# Side-chain chemistry at a nanobody interface with a YdhG-like protein

The site on this YdhG-like domain-containing protein poses a problem of mixed chemistry. Methionine and aromatic side chains lie among charged residues and glycine-containing loops with accessible backbone groups. A binder has to cover the nonpolar surface without stripping water from polar groups that it cannot pair.

Target sequence: MVQSKAADVDTFLADADPARRPWLEKLRQMVRTNLPGHVEGMQWGMPVYSVDGKAIIAFASQKQYVSIYLTGVTIPPQHEEAWSKLDHGKGCVRFRKAEKIEFDLLAAILRDGVKA

Starting nanobody sequence: QVQLQESGGGLVQAGGSLRLSCAASGNTSRINAMGWYRQAPGKEREFVASITRGGITEYADSVKGRFTISRDNAKNTVYLQMNSLKPEDTAVYYCAVLYFEDLEYQDMRIYWGQGTQVTVSS

Predicted starting complex, target first:
């Protein structure tokens, strides 16, 4: 597990692998756009996004993939089929190629799943 | 699973110090990071500090320079040294561990202690 020493998300992104950085920046913007009322911060060595003190989503740049943790999200029924095709665990998803991150699907899951 | 045992809370005068401890037992090999959150009456629980297994620390802005988090890996214990305490630090302090249920996917789960009261009198 790769954990960042960065004190904030701006620094986390500046330190990121240049090949992944544009995609991690896009991921940050997608989360921020689709999570109104969020607080962004570094916790546990990764960017964490919280609403009302509850961690909702986090992401990390691992050695072999980008991991996205949906700790405060329930996968909505209308997104379950698309979700099932991803390389996912119980509450996380990983993308070996950052350019293949499913930004539109993840944005929809955030908009629909946090309110549950 | 893991069990958490907190200690070190209490009543202290403003400007004073306390040291919180939290010992973890059980399947501790899956603990990636340990930390502290706090909840004041009528407020939401908030992040205070975290430390990873590798010693990477993070602090909330409100406690930087006053609080120090550390861990003893052999004892699976995290400590929070709280100096220059203010009445605003009054809260229930919760030990938290970031626990990986599945090491391949690194499914995150936060386990919480039962909390220990810290009261700072003016």
């Amino acid at each position: 597990m790769v954990q960042s020493k960065a004190a904030d998300v701006d620094t986390f992104l500046a330190d990121a692998d240049p090949a992944r950085r544009p995609w991690l920046e896009k991921l940050r913007q997608m989360v921020r756009t689709n999570l109104p009322g969020h607080v962004e911060g570094m916790q546990w060595g990764m960017p964490v996004y919280s609403v009302d003190g509850k961690a909702i989503i986090a992401f990390a740049s691992q050695k072999q993939y980008v991991s996205i943790y949906l700790t405060g999200v329930t996968i909505p029924p209308q997104h379950e089929e698309a979700w099932s095709k991803l390389d996912h665990g119980k509450g996380c998803v990983r993308f070996r190629k950052a350019e293949k991150i499913e930004f539109d699907l993840l944005a929809a899951i955030l908009r629909d799943g946090v309110k549950a | 699973q893991v069990q958490l045992q907190e200690s070190g809370g209490g009543l202290v005068q403003a400007g004073g110090s306390l040291r919180l401890s939290c010992a973890a037992s059980g399947n501790t090999s899956r603990i990636n990071a340990m930390g502290w959150y706090r909840q004041a009456p009528g407020k939401e629980r908030e992040f205070v500090a975290s430390i990873t297994r590798g010693g990477i620390t993070e602090y909330a802005d409100s406690v930087k320079g006053r609080f120090t988090i550390s861990r003893d890996n052999a004892k699976n214990t995290v400590y929070l040294q709280m100096n220059s305490l203010k009445p605003e630090d009054t809260a229930v302090y919760y030990c938290a561990v970031l626990y990986f249920e599945d090491l391949e996917y690194q499914d995150m789960r936060i386990y919480w202690g039962q909390g220990t009261q810290v009261t700072v009198s003016s």

All structures and outcomes described here are computational predictions, untested by experiment. Numbering is sequential along each chain and follows no antibody scheme. Target residues are identified as such, and all others belong to the binder. Each trial mutates the incumbent, the best design so far, and is judged against it.

## 1. Asp107→His

Asp107, in CDR3, rests against target Gly89 and Lys90 and hydrogen-bonds to the target backbone at Lys90, Gly91 and Cys92. Its mutation to histidine is computed to be strongly favorable, and the variant becomes the incumbent.

His107 keeps the packing but gives up those hydrogen bonds. Tyr105 trades its packing on target Asp87, His88 and Gly89 for contact with target Met1, and Phe100 reaches target Tyr69. The benefit may come from this rearrangement, or from no longer having to desolvate a carboxylate.

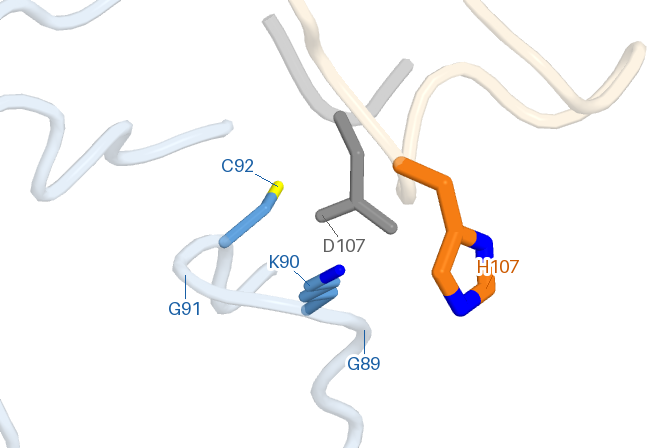
Asp107→His, with the old side chain in gray, the new one in orange, and target Gly89, Lys90, Gly91 and Cys92 in blue. Throughout, dashed lines are the polar contacts of just the one model drawn; a bond that most other predictions lack is treated as absent in the text.

## 2. Thr52→Pro and Phe100→Ala

Thr52 in CDR2 touches target Gln3, while Phe100 in CDR3 lies against target Met1 and Tyr69. Replacing them with proline and alanine is computed to be strongly unfavorable.

The variant cannot be placed reliably on the target, so its contacts are unknown. Proline could distort CDR2, and alanine removes an aromatic ring, but the two effects cannot be separated.

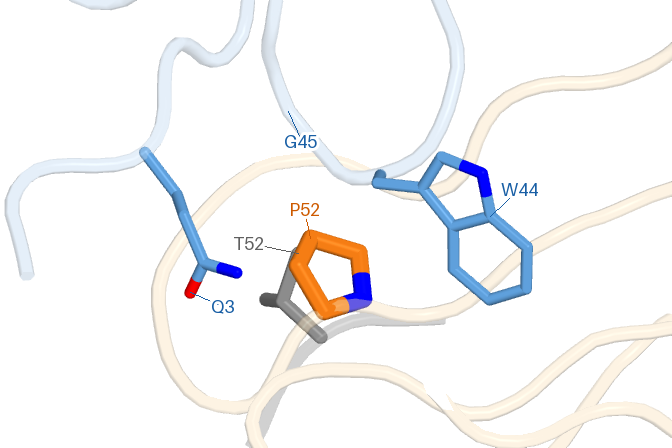
Thr52→Pro near target Gln3, Trp44 and Gly45, with the variant superimposed on the earlier design's pose.

## 3. Tyr105→Val

Tyr105 in CDR3 packs against target Met1 and hydrogen-bonds to its backbone, while its own backbone bonds to target Tyr69. Valine here is computed to be highly unfavorable, and the incumbent stands.

The bond to target Tyr69 survives, but contact with target Met1 disappears, as does a hydrogen bond from Gln106 to target Asp87. A short, branched side chain probably cannot reach the target's N-terminus.

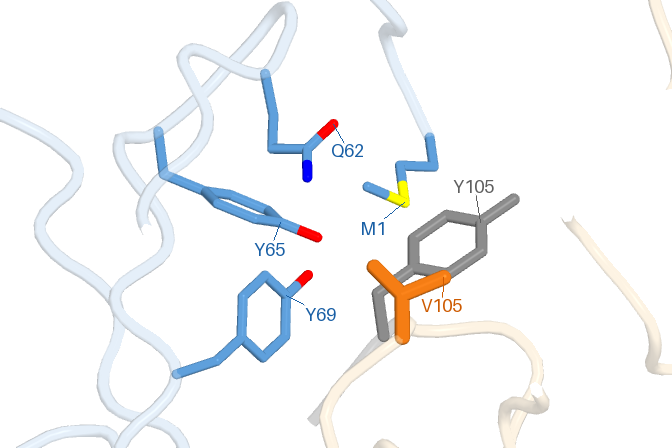
Tyr105→Val with target Met1, Gln62, Tyr65 and Tyr69.

## 4. Met34→Trp and Tyr105→Gln

Met34 in CDR1 has no persistent contact with the target, whereas Tyr105 engages target Met1 and Tyr69. The double mutation is computed to be unfavorable by a wide margin.

Trp34 only grazes target Trp44. Gln105 lies against target Gly89, with a backbone hydrogen bond to target Arg94, and Gln106 switches its hydrogen bond from target Asp87 to target Tyr65. Phe100 loses target Tyr69, and Glu104 loses its salt bridge with target Arg94. CDR3 appears to shift, perhaps through loss of the tyrosine, although the bulky tryptophan may contribute.

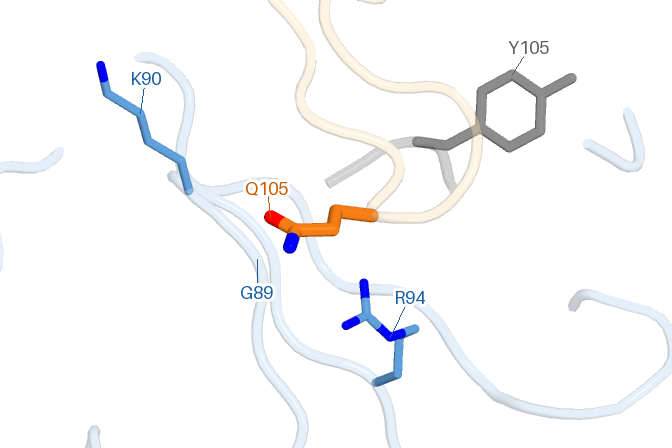
Tyr105→Gln near target Gly89, Lys90 and Arg94, with the old binder superimposed on the new pose.

## 5. Glu58→Gln

Glu58 in CDR2 leans on target Met42. Exchanging its carboxylate for an amide is computed to be favorable, and Gln58 joins His107 in the incumbent.

Gln58 retains that contact and adds hydrogen bonds to the target backbone at Ser4, Ala6, Trp44 and Gly45, although Gln106 loses its bond to target Asp87. Unlike glutamate, glutamine can donate hydrogen bonds as well as accept them, which likely suits a pocket lined with peptide groups.

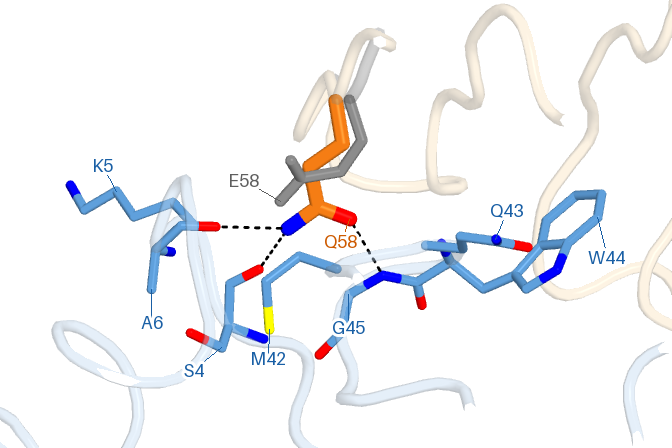
Glu58→Gln among target Ser4 to Ala6 and Met42 to Gly45.

## 6. Gln58→Asn and Gln106→Glu

Gln58 holds the backbone network just described, and Gln106 in CDR3 sits against target Gly89 and Arg94. Shortening the first and charging the second is computed to be unfavorable, so both glutamines remain.

Asn58 gains contact with target Gln43 but no longer bonds to target Ser4. Glu106 forms a salt bridge with target Arg94, while His107 loses target Gly89. Either the shorter reach or the added charge could be responsible.

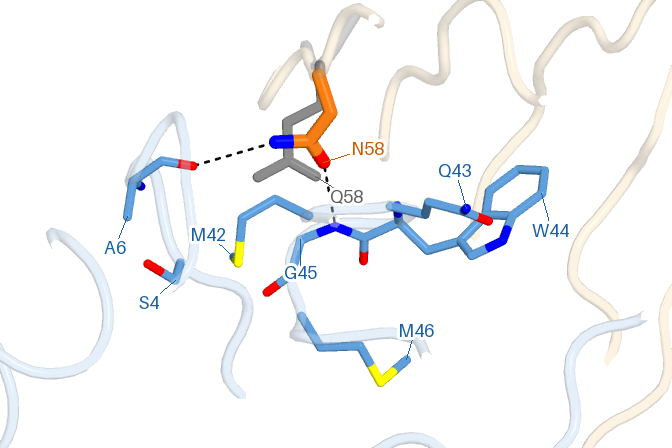
Gln58→Asn with target Ser4, Ala6 and Met42 to Met46.

## 7. Asn32→Phe

Asn32 in CDR1 hydrogen-bonds to target Gln3. Phenylalanine is computed to be essentially neutral and is not adopted.

The ring lies against target Met1 and Gln3, and Thr52 gains a hydrogen bond to the latter. The new interactions may roughly repay the lost one.

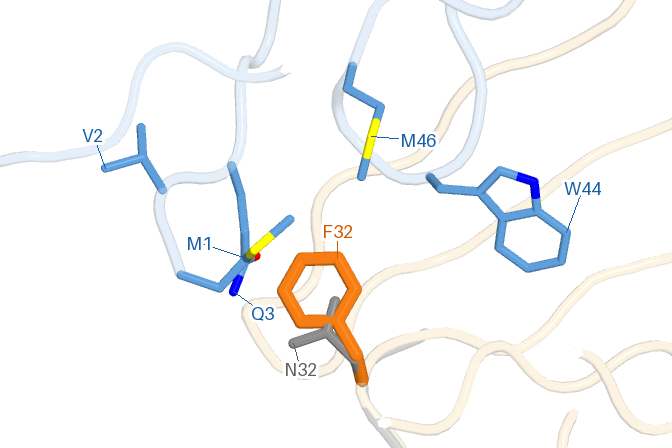
Asn32→Phe with target Met1, Val2, Gln3, Trp44 and Met46.

## 8. Met34→His and Met108→Pro

In the incumbent, Met34 just brushes target Trp44, and Met108 in CDR3 contacts target Tyr69 and Thr71. Together the mutations are computed to be favorable, and both are carried forward.

His34 makes no lasting target contact, while Pro108 settles against target Thr71 and Gly91. Gln106 gains a backbone-to-backbone hydrogen bond with target Lys90 and touches target Cys92, and Thr52 bonds to target Gln3. In exchange, Tyr37 and Ser50 stop packing against target Trp44, and Tyr105 loses its bond to target Tyr69. Proline may hold CDR3 in a shape that matches the target loop, but neither mutation is tested alone.

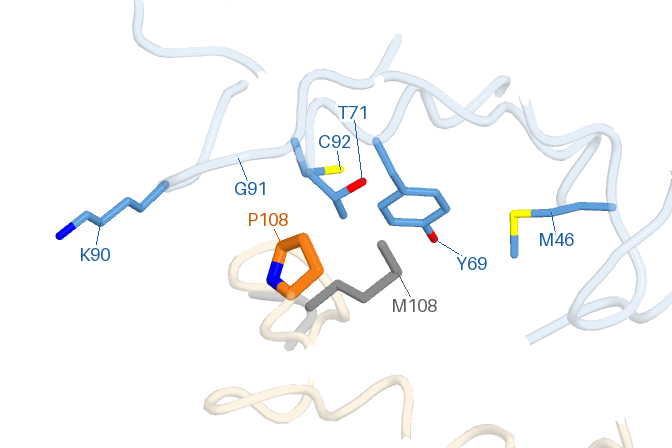
Met108→Pro with target Met46, Tyr69, Thr71 and Lys90 to Cys92.

## 9. Leu98→Ala and Phe100→His

Leu98 in CDR3 abuts target Trp44, and Phe100 spans target Met1 and Tyr69. This pair of mutations is computed to be strongly unfavorable.

No dependable binding geometry emerges. Trimming one hydrophobic side chain and making its neighbor polar plausibly erodes the nonpolar center of the interface, though there are no contacts to confirm this.

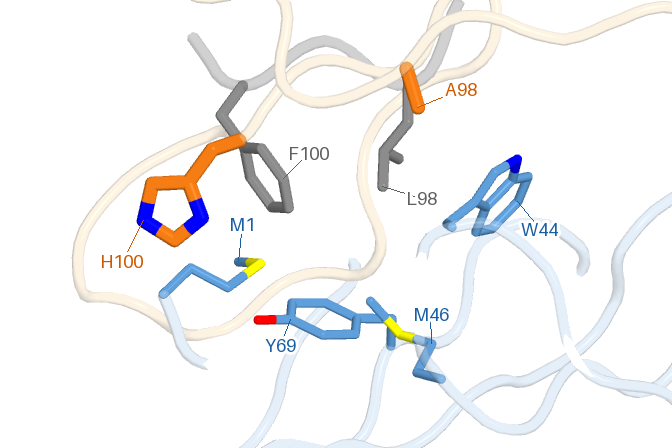
Leu98→Ala and Phe100→His near target Met1, Trp44, Met46 and Tyr69, with the variant superimposed on the earlier design's pose.

## 10. Phe100→Tyr

This mutation adds a hydroxyl to the ring that touches target Met1 and Tyr69. The addition is computed to be highly unfavorable, and phenylalanine stays.

Tyr100 keeps both partners, and the only contact lost is between Ile110 and target Thr71. That hardly explains so large an effect. One possibility is that the hydroxyl lacks room or a hydrogen-bonding partner.

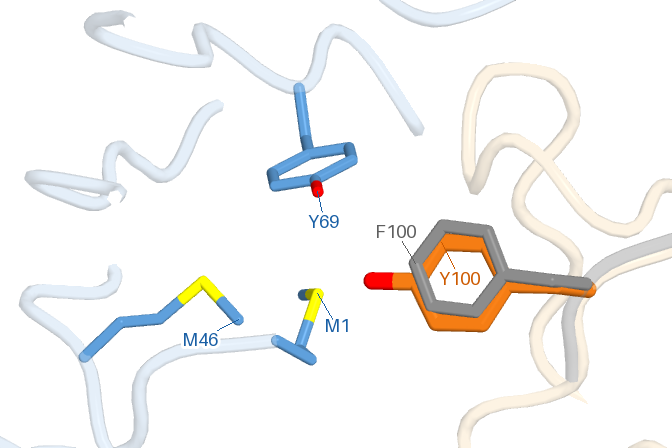
Phe100→Tyr with target Met1, Met46 and Tyr69.

## 11. Leu98→Ile

Leu98, which rests on target Trp44, is exchanged for its β-branched isomer. The change is computed to be unfavorable and is not kept.

Ile98 still touches the tryptophan, and Asn32 gains contact with target Met1. These contacts do not account for the decline; branching nearer the backbone may simply fit the indole less well.

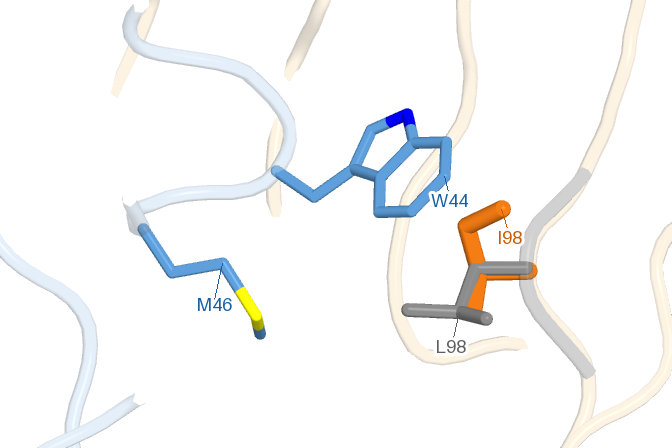
Leu98→Ile beside target Trp44 and Met46.

## 12. Tyr105→Asp and Gln106→Leu

Tyr105 now touches only target Met1. Gln106 contacts target Gly89, Cys92 and Arg94 and pairs its backbone with that of target Lys90. Introducing aspartate and leucine is computed to be unfavorable, leaving the incumbent unchanged.

Both new residues keep the same partners, so the contacts offer no explanation. Aspartate may be a poor neighbor for methionine, or leucine for arginine.

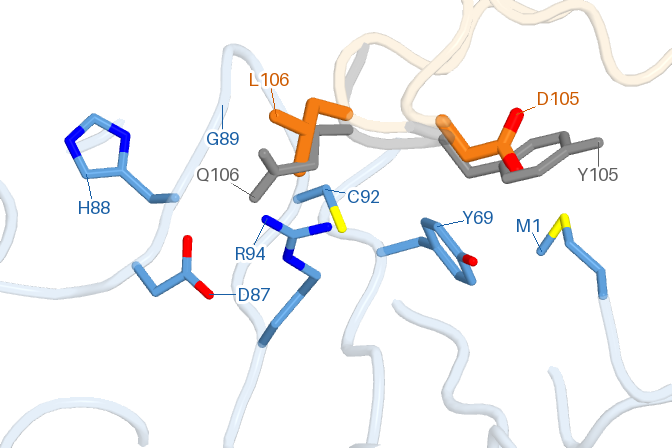
Tyr105→Asp and Gln106→Leu with target Met1, Tyr69, Asp87 to Gly89, Cys92 and Arg94.

## 13. Leu98→Ile and Phe100→Trp

Leu98 contacts target Trp44, and Phe100 contacts target Met1 and Tyr69. With isoleucine and tryptophan in their places, the result is computed to be strongly unfavorable.

Ile98 keeps its partner, but Trp100 loses target Tyr69. Also lost are the Glu104 salt bridge, the contact of Tyr105 with target Met1, and that of Gln106 with target Gly89. Asn32 gains a bond to target Gln3, and His107 touches target Gly91. Because Ile98 alone costs less, the larger ring probably adds to the penalty by displacing CDR3.

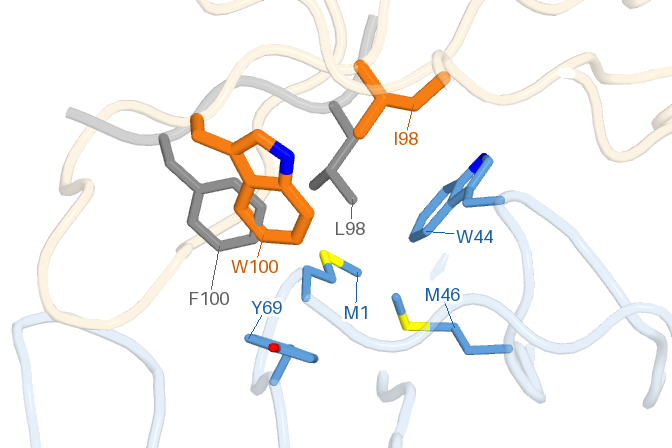
Leu98→Ile and Phe100→Trp with target Met1, Trp44, Met46 and Tyr69.

## 14. Gln106→Glu

Gln106, which lies against target Gly89, Cys92 and Arg94 and bonds to the backbone of target Lys90, is now mutated alone. Glutamate is computed to be unfavorable, and glutamine is retained.

Glu106 preserves these contacts, adding a backbone hydrogen bond with target Gly91 and a salt bridge with target Arg94. However, Glu104 loses its own bridge to that arginine, and His107 loses target Gly89. The carboxylates may compete for one cation, adding a desolvation cost with little return.

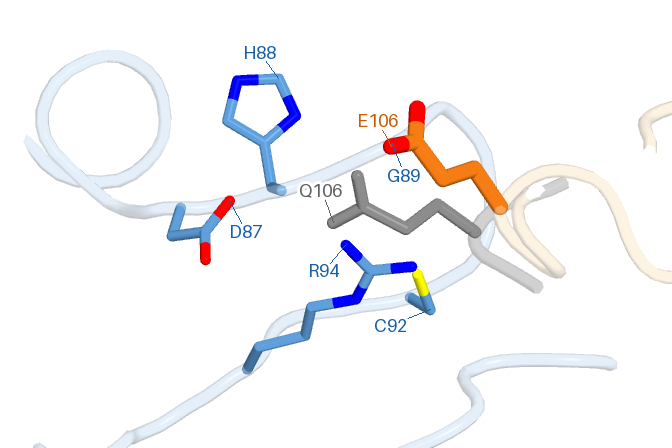
Gln106→Glu with target Asp87, His88, Gly89, Cys92 and Arg94.

## 15. Pro108→Glu

Pro108 sits against target Thr71 and Gly91. Its replacement by glutamate is computed to be highly unfavorable.

Glu108 leaves both partners and touches target Tyr69 instead. The mutation likely loosens the loop while placing a charge where it finds no salt bridge.

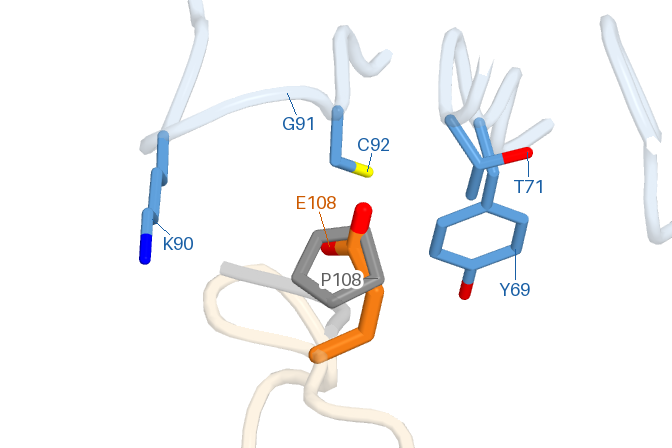
Pro108→Glu with target Tyr69, Thr71 and Lys90 to Cys92.

## 16. Ile56→Thr

Ile56 in CDR2 runs along target Gln3, Ser4 and Lys5. Threonine is computed to be about neutral, and the incumbent keeps isoleucine.

Thr56 touches only target Lys5, which suggests that the lost packing contributes little.

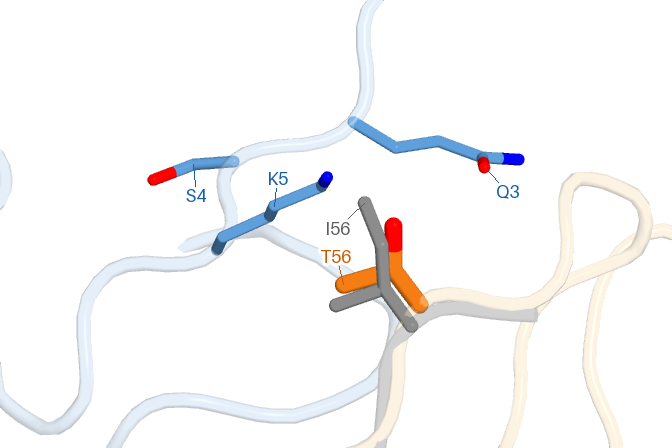
Ile56→Thr beside target Gln3, Ser4 and Lys5.

## The resulting design

The best design overall comes from trial 8 and carries Met34→His, Glu58→Gln, Asp107→His and Met108→Pro. Relative to the start, this combination is computed to be strongly favorable, and its interface is predicted with confidence.

Final sequence: QVQLQESGGGLVQAGGSLRLSCAASGNTSRINAHGWYRQAPGKEREFVASITRGGITQYADSVKGRFTISRDNAKNTVYLQMNSLKPEDTAVYYCAVLYFEDLEYQHPRIYWGQGTQVTVSS

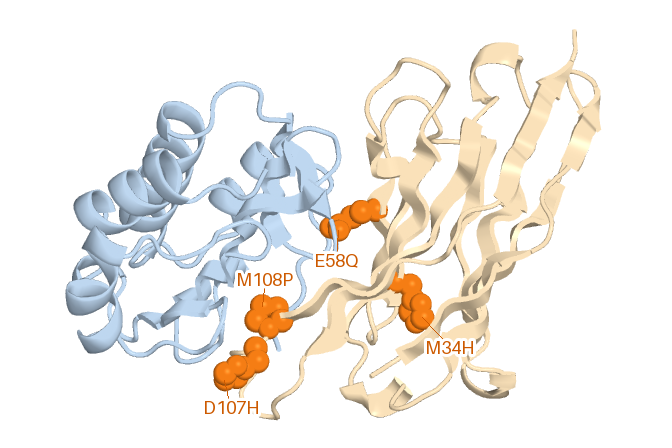
The whole final complex, with the target in pale blue, the binder in pale orange, and side chains that differ from the start as orange spheres.

## What this target asks of a binder

The predictions favor a closely fitted nonpolar center, with Leu98 against target Trp44, Phe100 against target Met1 and Tyr69, and Tyr105 against target Met1. Every variant that alters these positions fares worse, including the conservative Leu98→Ile and Phe100→Tyr. Tyr37 and Ser50 also hydrogen-bond to target Trp44, but their importance is untested.

Where the target presents backbone, the predictions favor uncharged side chains: glutamine at 58, with its reach and donor group, and histidine over aspartate at 107. Glutamine at 106 and proline at 108 complete the fit along target Gly89 to Cys92, although the gain with proline is seen only alongside His34. Positions 32 and 56 appear more tolerant, each on the evidence of one substitution.

The predictions disfavor smaller side chains at 105, a larger or more polar ring at 100, and carboxylates at 58 and 106 through 108. They also caution against offering target Arg94 another acidic partner when Glu104 already pairs with it.